Designing a minibinder against HslV

The target is the ATP-dependent protease subunit HslV: MLKLCRGTSSQIVRSLGLTSNVMLSNKINLQTPKTQNRSFHANTSFKFKEMHGTTVLCVRKNNQVALVADGQVTQGHCVVKGNARKLRTIGNKVIAGFAGSTADAIALFEKLEQKIDAHPGQLKRACVNLAKEWRTDKYLRKLDAVLVVADKDESLLISGTGDVLEPPTGVLGIGSGGEYAVAAATALMEFEQLSAEDVANRAMKIAADICIYTNSNFTRLNIRNDGLIEQNETYPVITPVE

The starting design is a 69-residue helical minibinder: MDNIINILKLISDSGASPKEQIKALIYILARLEVKMEENDDNEEIKEIVKYIMEMIKEVMKKIEDEDDS

The two are predicted to dock like this:
């Protein structure tokens, strides 16, 4: 007679459903170009399918936000940088991270800042306006990036497909190790004693141990309960299991 | 403890894709690491964590083989 532990079995199903069925996974297709044509052209999709080397995780818990990114940039099969800075502040109230081309992300952040200035205190509206322009503008729609943005009230994923996603769980992940970081963070959200920063940093450590395209040279931005942005350069070392 | 091992077998035998299996294993791993920090004499948990990491490595090899083919 098989006995399943109801709590553990439920957690496994929820984790699988949250990671595979959350709109986030449908919107991370930007790292796998949509070039499913029957053309025999040189298949740049293969190179984009092999594009790796960014993991960004955003955790919202107890009115705090922790945004963590690794430092690795990989082109094809080569690590080209280990200390890339993938996080930005926008004004004094918004934190953001990106996956994809740095040049493309800079261009998108400049546009996003304009939208934020036009819609003070309305981050979701600014992001929707950016996503619309990104999808429809002849130049912008060619850009290969995915953005995560947050303020004290909202955390959003923005893609070039015109989608703006807000997860129900308070966890957003992008990039090659994003699914692994999200799975770990989702599990850790159930521990009341862990802060948003604790969840984000522990989850990123696990992603770095598993994903060869994720290193442990993390950068961090936090939003406190009062809305103040903090740049944390250190976090207590989480000892690996031996 | 037996319950955790049974769940790990269910994941392996589930027919889920390699990526789904890894995400389930990561979910369990993350929770066990918290419990391990809470208990000083947790040799059984340490053994399970090592076993999960080996399972993850094996599943990651399957993903790499599929991407190379």
């Amino acid at each position: 007679m098989l006995k399943l532990c109801r709590g553990t079995s439920s957690q496994i199903v929820r984790s699988l459903g949250l990671t595979s069925n959350v709109m986030l996974s449908n919107k991370i297709n930007l790292q796998t170009p949509k070039t499913q044509n029957r053309s025999f052209h040189a298949n740049t999709s293969f190179k984009f399918k092999e594009m790796h080397g960014t993991t960004v995780l955003c955790v919202r818990k107890n009115n705090q936000v922790a945004l963590v990114a690794d430092g690795q940039v990989t082109q094809g099969h080569c690590v080209v940088k280990g200390n890339a800075r993938k996080l930005r502040t926008i004004g004094n109230k918004v934190i953001a991270g990106f996956a994809g081309s740095t040049a493309d992300a800079i261009a998108l952040f400049e546009k996003l800042e304009q939208k934020i200035d036009a819609h003070p205190g309305q981050l979701k509206r600014a992001c929707v306006n950016l996503a619309k322009e990104w999808r429809t503008d002849k130049y912008l729609r060619k850009l290969d990036a995915v953005l995560v943005v947050a303020d004290k009230d909202e955390s959003l994923l923005i893609s070039g497909t015109g989608d703006v996603l807000e997860p129900p769980t308070g966890v957003l992940g992008i990039g090659s190790g994003g699914e692994y970081a999200v799975a770990a963070a989702t599990a850790l959200m159930e521990f009341e004693q862990l802060s948003a920063e604790d969840v984000a940093n522990r989850a990123m450590k696990i992603a770095a141990d598993i994903c060869i395209y994720t290193n442990s040279n993390f950068t961090r931005l936090n939003i406190r309960n009062d809305g103040l942005i903090e740049q944390n350069e250190t976090y207590p070392v989480i000892t690996p299991v031996e | 403890m037996d319950n955790i091992i049974n769940i790990l077998k269910l994941i392996s035998d589930s027919g889920a894709s390699p990526k789904e299996q890894i995400k389930a294993l990561i979910y369990i791993l993350a929770r066990l690491e918290v419990k391990m920090e809470e208990n000083d004499d947790n040799e059984e948990i340490k053994e399970i964590v090592k076993y999960i990491m080996e399972m993850i490595k094996e599943v990651m090899k399957k993903i790499e083989d599929e991407d190379d083919s």

The binder's second helix forms most of the interface. Its Ile22, Ile26, Ala30 and Val34 follow a nonpolar stretch of the target that includes Tyr180, Ala184, Leu188, Phe191 and Ile210. Binder Lys19, Arg31 and Glu37 form salt bridges with target Glu179, Glu190 and Arg202, respectively. All structures and binding effects here, however plausible, are computed rather than measured. Each round mutates the working design, meaning the best one so far.

1. The model suggests that E20V, I22F, R31H and D67E leave affinity far lower than before. The variant cannot be placed reliably. Binder Arg31 bridges to target Glu190, which a shorter, mostly neutral histidine probably cannot do, and Phe22 may crowd target Tyr180. The starting design stays.

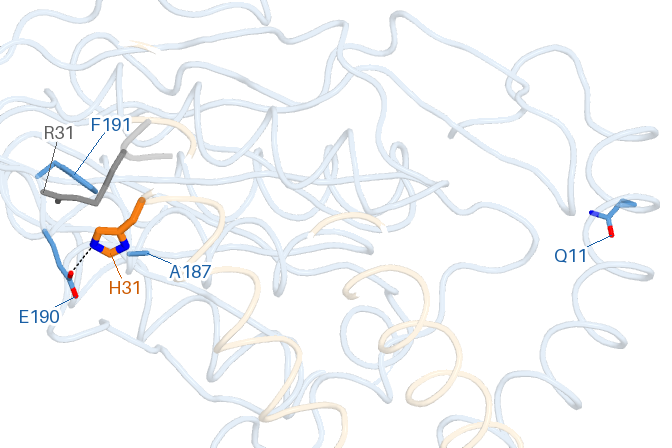
R31H, with the old side chain gray, the new one orange, and target Ala187, Glu190 and Phe191 blue. Only one of the repeated predictions is pictured each time, with dashes for its possible hydrogen bonds; the text follows the consensus of the predictions, so the two can differ.

2. With I7T, Y27F, A30L and M36R, predicted binding deteriorates sharply, and no dependable pose emerges. Phe27 lacks the hydroxyl with which binder Tyr27 can hydrogen-bond to target Glu190. Leucine may also be too large where binder Ala30 meets target Ala184 and Leu188.

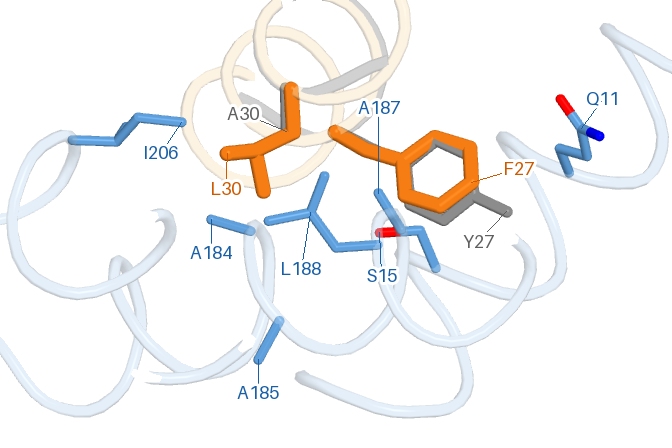
Y27F and A30L, laid onto the earlier pose near target Ala184, Ala187 and Leu188.

3. For L10F, A30I and E33Y, computed affinity shows a large decline from the working design. The binder's placement becomes uncertain. Branched Ile30 may overfill the space beside target Ala184 and Leu188, although Tyr33 also adds bulk where Glu33 rests against target Ile206.

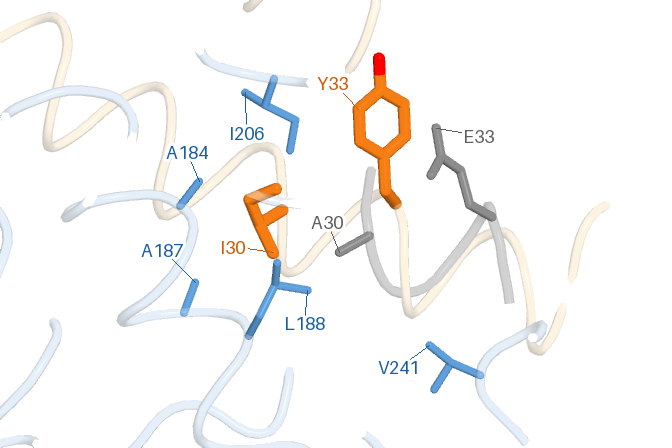
A30I and E33Y near target Ala184, Leu188 and Ile206.

4. E33Q and M36L are predicted to leave affinity much lower. Binder positions 33 and 36 lose their contacts with target Ile206 and Val241, the pose moves, and the bridge from binder Lys19 to target Glu179 breaks. Even conservative mutations can apparently disturb distant contacts.

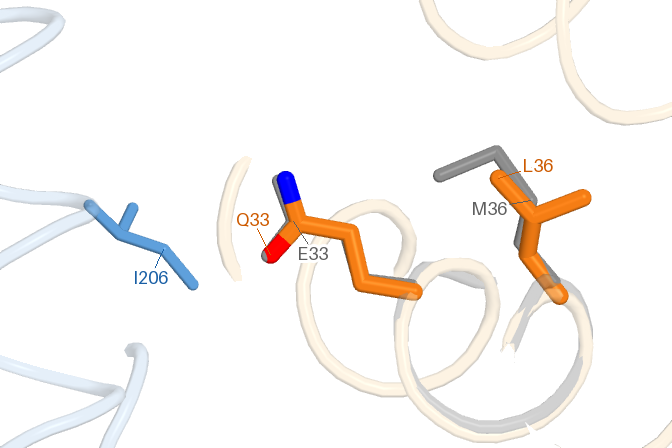
E33Q and M36L beside target Ile206.

5. With E20Q and K23M, modelled binding improves, and both mutations are carried forward. Binder Lys23 lies against target Ala183, whereas Met23 meets Glu179; as the pose adjusts, binder Met53 reaches target Asp209. Position 20 makes no lasting contact either way. Methionine may suit this site by offering length without charge, but its effect is not isolated.

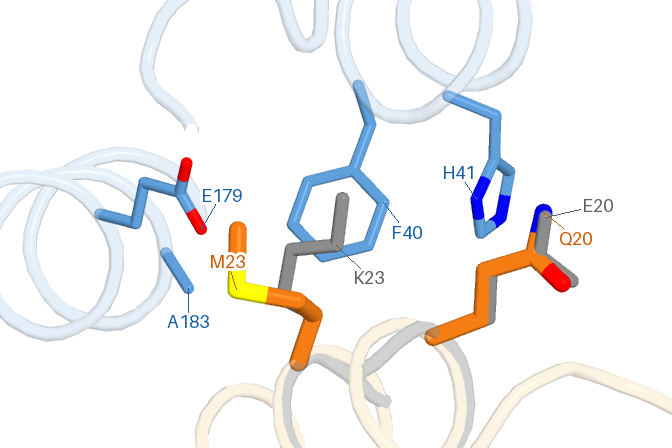
K23M and E20Q with target Glu179 and Ala183.

6. For L32I, I56M and M60R, expected affinity declines. Binder Ile32 gains target Ile12 and Leu16, and Met56 stays on Ile210, but position 60 trades Tyr180 for Ile210. Binder Glu33 and Met53 also lose target Ile206 and Ile210. Bringing arginine's charge to a nonpolar patch may outweigh the gains.

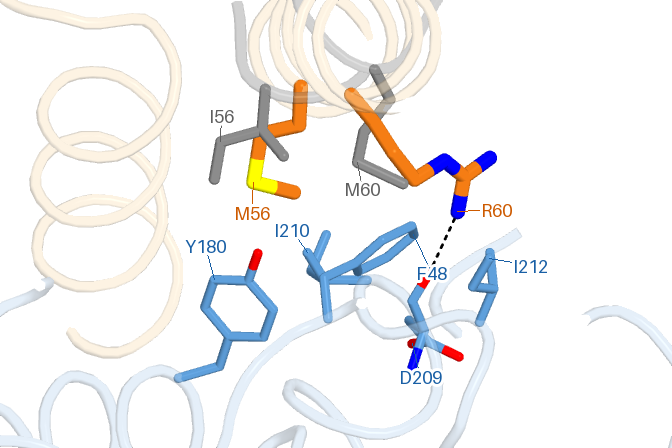
M60R and I56M near target Tyr180 and Ile210.

7. The model puts affinity far lower after K19Y and I26W, and finds no convincing arrangement. Binder Lys19 only grazes target Glu179, while Ile26 nestles among target Tyr180, Ala183, Ala184 and Ile210. Tryptophan plausibly does not fit there.

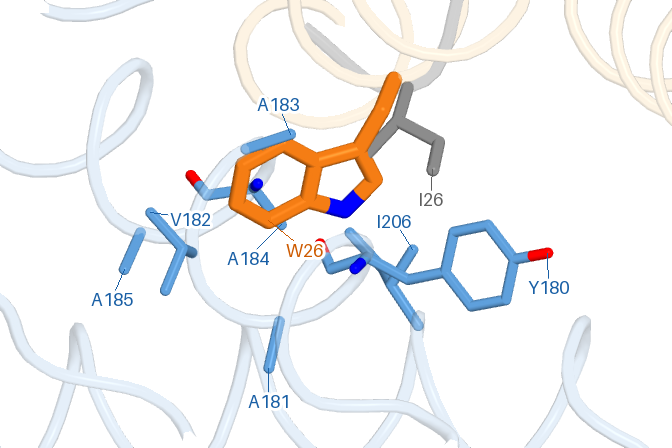
I26W, laid onto the earlier pose near target Tyr180, Ala183 and Ala184.

8. With I4V, Q20S, E33V and E47F, predicted binding deteriorates. Binder Val4 and Glu44 gain target Ile12, while positions 20 and 47 remain off the interface. Val33 gives up Glu33's contact with target Ile206 and merely brushes Val241, a possible source of the loss.

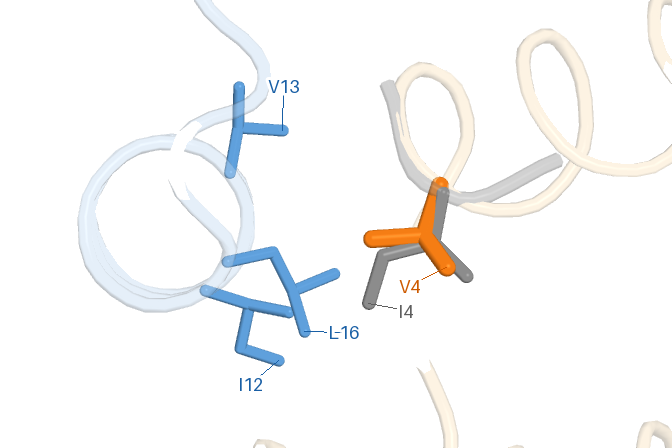
I4V beside target Ile12, Val13 and Leu16.

9. For I4V, A30F, R31Y and E44D, computed affinity falls steeply. No trustworthy pose remains, but the earlier contacts suggest two problems. Binder Phe30 puts a ring into alanine's small space, and Tyr31 cannot replace arginine's salt bridge with target Glu190.

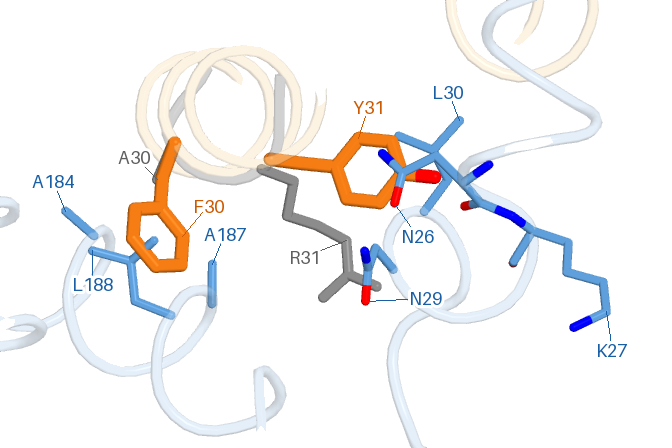
R31Y and A30F, laid onto the earlier pose near target Ala184, Ala187 and Leu188.

10. The model suggests that I26A, R31K, D37 in place of glutamate (E37D) and E38M raise affinity, and all four join the working design. Binder Lys31 and Asp37 preserve the bridges to target Glu190 and Arg202, and position 38 still skims Gln193. Ala26 touches its neighbours only lightly, yet binder Ile22, Leu29 and Val34 gain target Ile210, Ile206 and Arg202, respectively. A smaller residue 26 may let the helix settle closer.

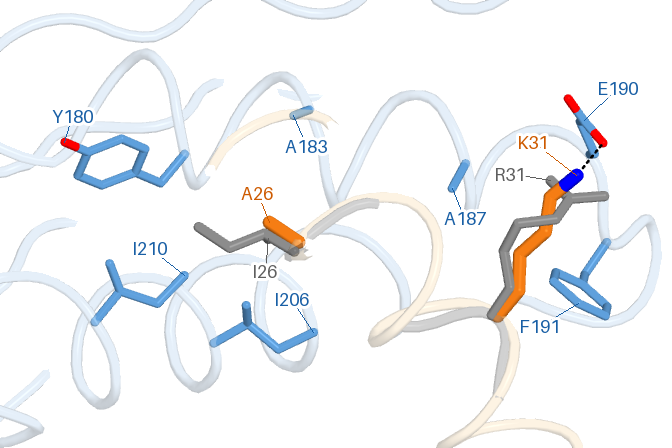
R31K and I26A with target Tyr180, Glu190, Phe191 and Ile210.

11. With I4M and A30F, modelled binding deteriorates greatly, leaving the pose unresolved. Binder Ile4 has no stable target contact to lose, so suspicion falls mainly on Phe30 crowding target Ala184 and Leu188.

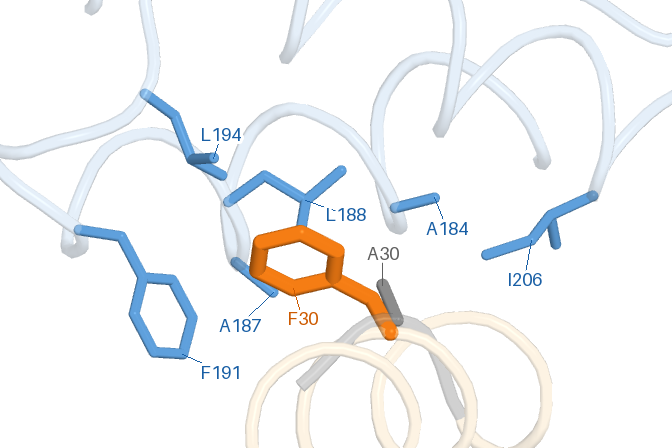
A30F, laid onto the earlier pose near target Ala184, Leu188 and Ile206.

12. For A16L, A24G and I45A, expected affinity hardly departs from the working design, which is kept. None of the original binder residues holds the target steadily. Afterwards only Ala45 makes a faint contact, with target Ile12, consistent with a neutral result.

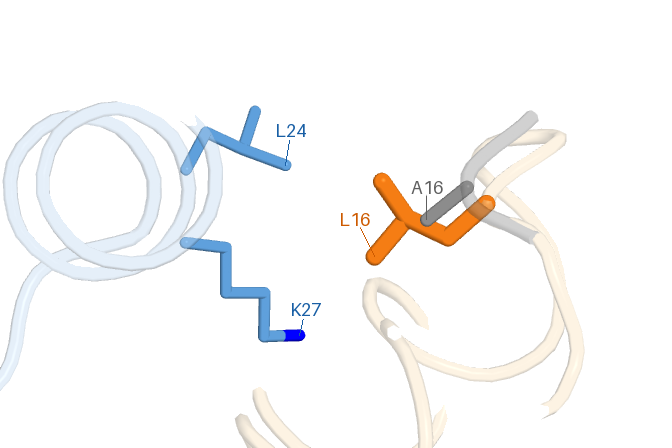
A16L with target Leu24 and Lys27.

13. I22V, M23G and E33A are predicted to leave affinity lower. Binder Val22 retains target Tyr180 and Ile210, but Gly23 loses methionine's packing against Glu179 and Tyr180. Binder positions 29 and 33 both release target Ile206. New contacts elsewhere, including binder Ile4 with target Val13, apparently fail to compensate.

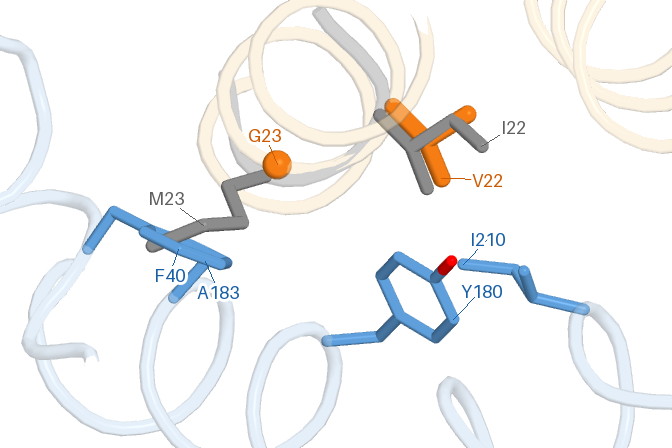
M23G and I22V near target Tyr180, Ala183 and Ile210.

14. With D13E and A16L, computed binding persists about unchanged, and neither mutation is retained. Binder position 13 stays clear of the target, and Leu16, in a loop, gains only a glancing contact with target Val13.

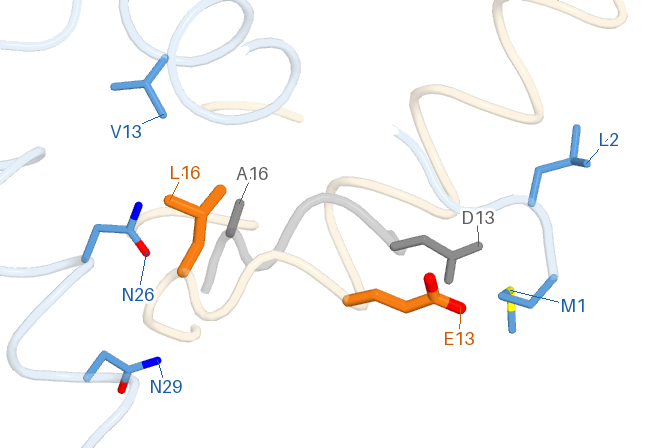
A16L and D13E with target Val13, Asn26 and Asn29.

15. For I7V, L10E and K35Y, predicted affinity shows an improvement, and all three are carried forward. These binder positions previously lack steady contacts. Now Tyr35 lies against target Ile12 and Leu16, Glu10 hydrogen-bonds to the backbone of target Asn21, and Val7 brushes target Val13 and Thr19. An aromatic ring suits those aliphatic side chains, and a carboxylate suits a backbone amide, so both may contribute.

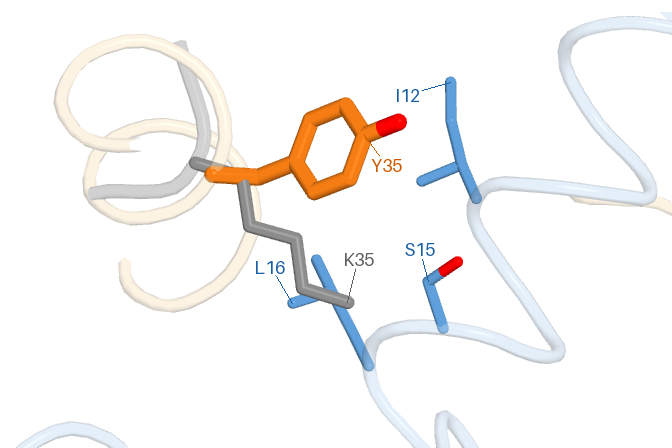
K35Y beside target Ile12, Ser15 and Leu16.

16. The model suggests that I11V, I28F, D37R and D67E leave affinity lower. Binder Phe28 keeps target Leu18 and adds target Met23, while positions 11 and 67 make little or no contact. Arg37, however, replaces the salt bridge to target Arg202 with neighbouring positive charges. That repulsion probably outweighs the hydrogen bonds gained elsewhere.

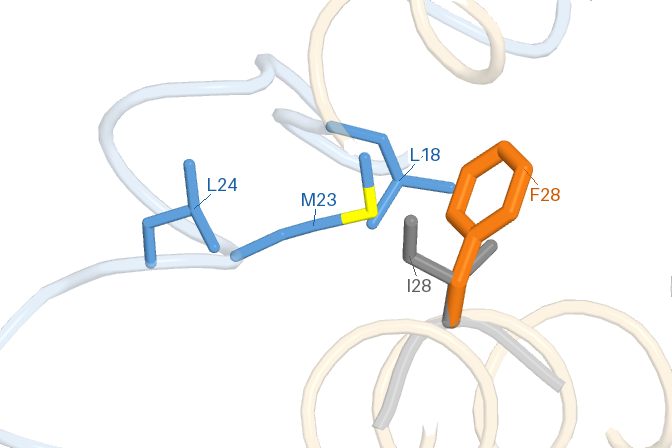
I28F near target Leu18, Met23 and Leu24.

17. With I28R, A30G and I45L, expected binding deteriorates. Binder Arg28 and Leu45 maintain contact with target Leu18 and Ile12, but Gly30 loses alanine's snug fit against Ala184 and Leu188. Glycine may leave a gap and loosen the helix, and a charge beside target Leu18 may add to the cost.

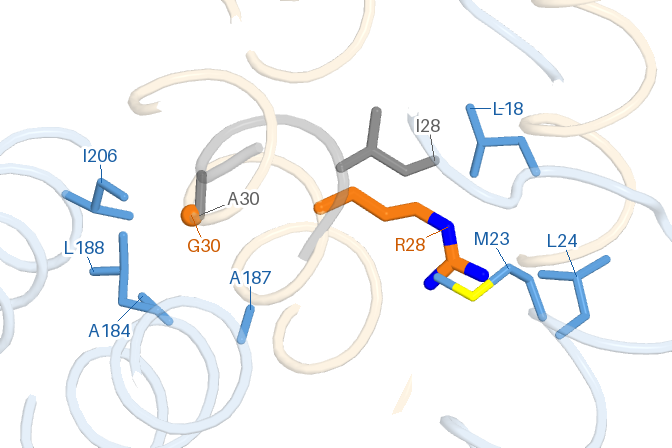
A30G and I28R with target Leu18, Ala184 and Leu188.

The best design overall comes from round 15 and is predicted to bind far better than the start: MDNIINVLKEISDSGASPKQQIMALAYILAKLEVYMDMNDDNEEIKEIVKYIMEMIKEVMKKIEDEDDS

It carries I7V, L10E, E20Q, K23M, I26A, R31K, K35Y, E37D and E38M.

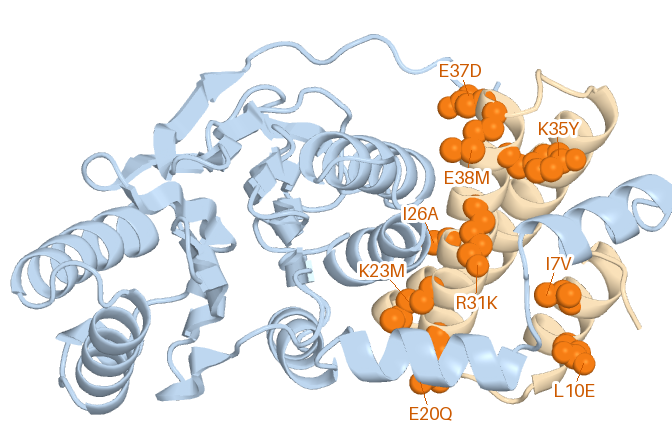
The final complex, with the target pale blue, the binder pale orange and mutated side chains as orange spheres.

The predictions favor a binder whose second helix lies close against the target, with small side chains at its centre. Alanine suits binder positions 26 and 30. Every variant enlarging either fares far worse, and the one with Gly30 fares worse, although none of these mutations is tested alone. Around that centre, the favored binder has nonpolar Ile22, Met23 and Met60 against target Tyr180, Ile56 against Ile210, Val34 against Phe191, and Leu29 and Glu33 against Ile206. Every variant replacing Glu33 loses predicted affinity.

At the edges, the predictions favor a positive residue 31 and a hydrogen-bonding Tyr27 facing target Glu190, and an acidic residue 37 facing target Arg202. Binder Tyr35 and Glu10 extend the interface to target Ile12, Leu16 and Asn21. The changes to avoid are central bulk, glycine at packing positions, and removal or reversal of the charges at 31 and 37.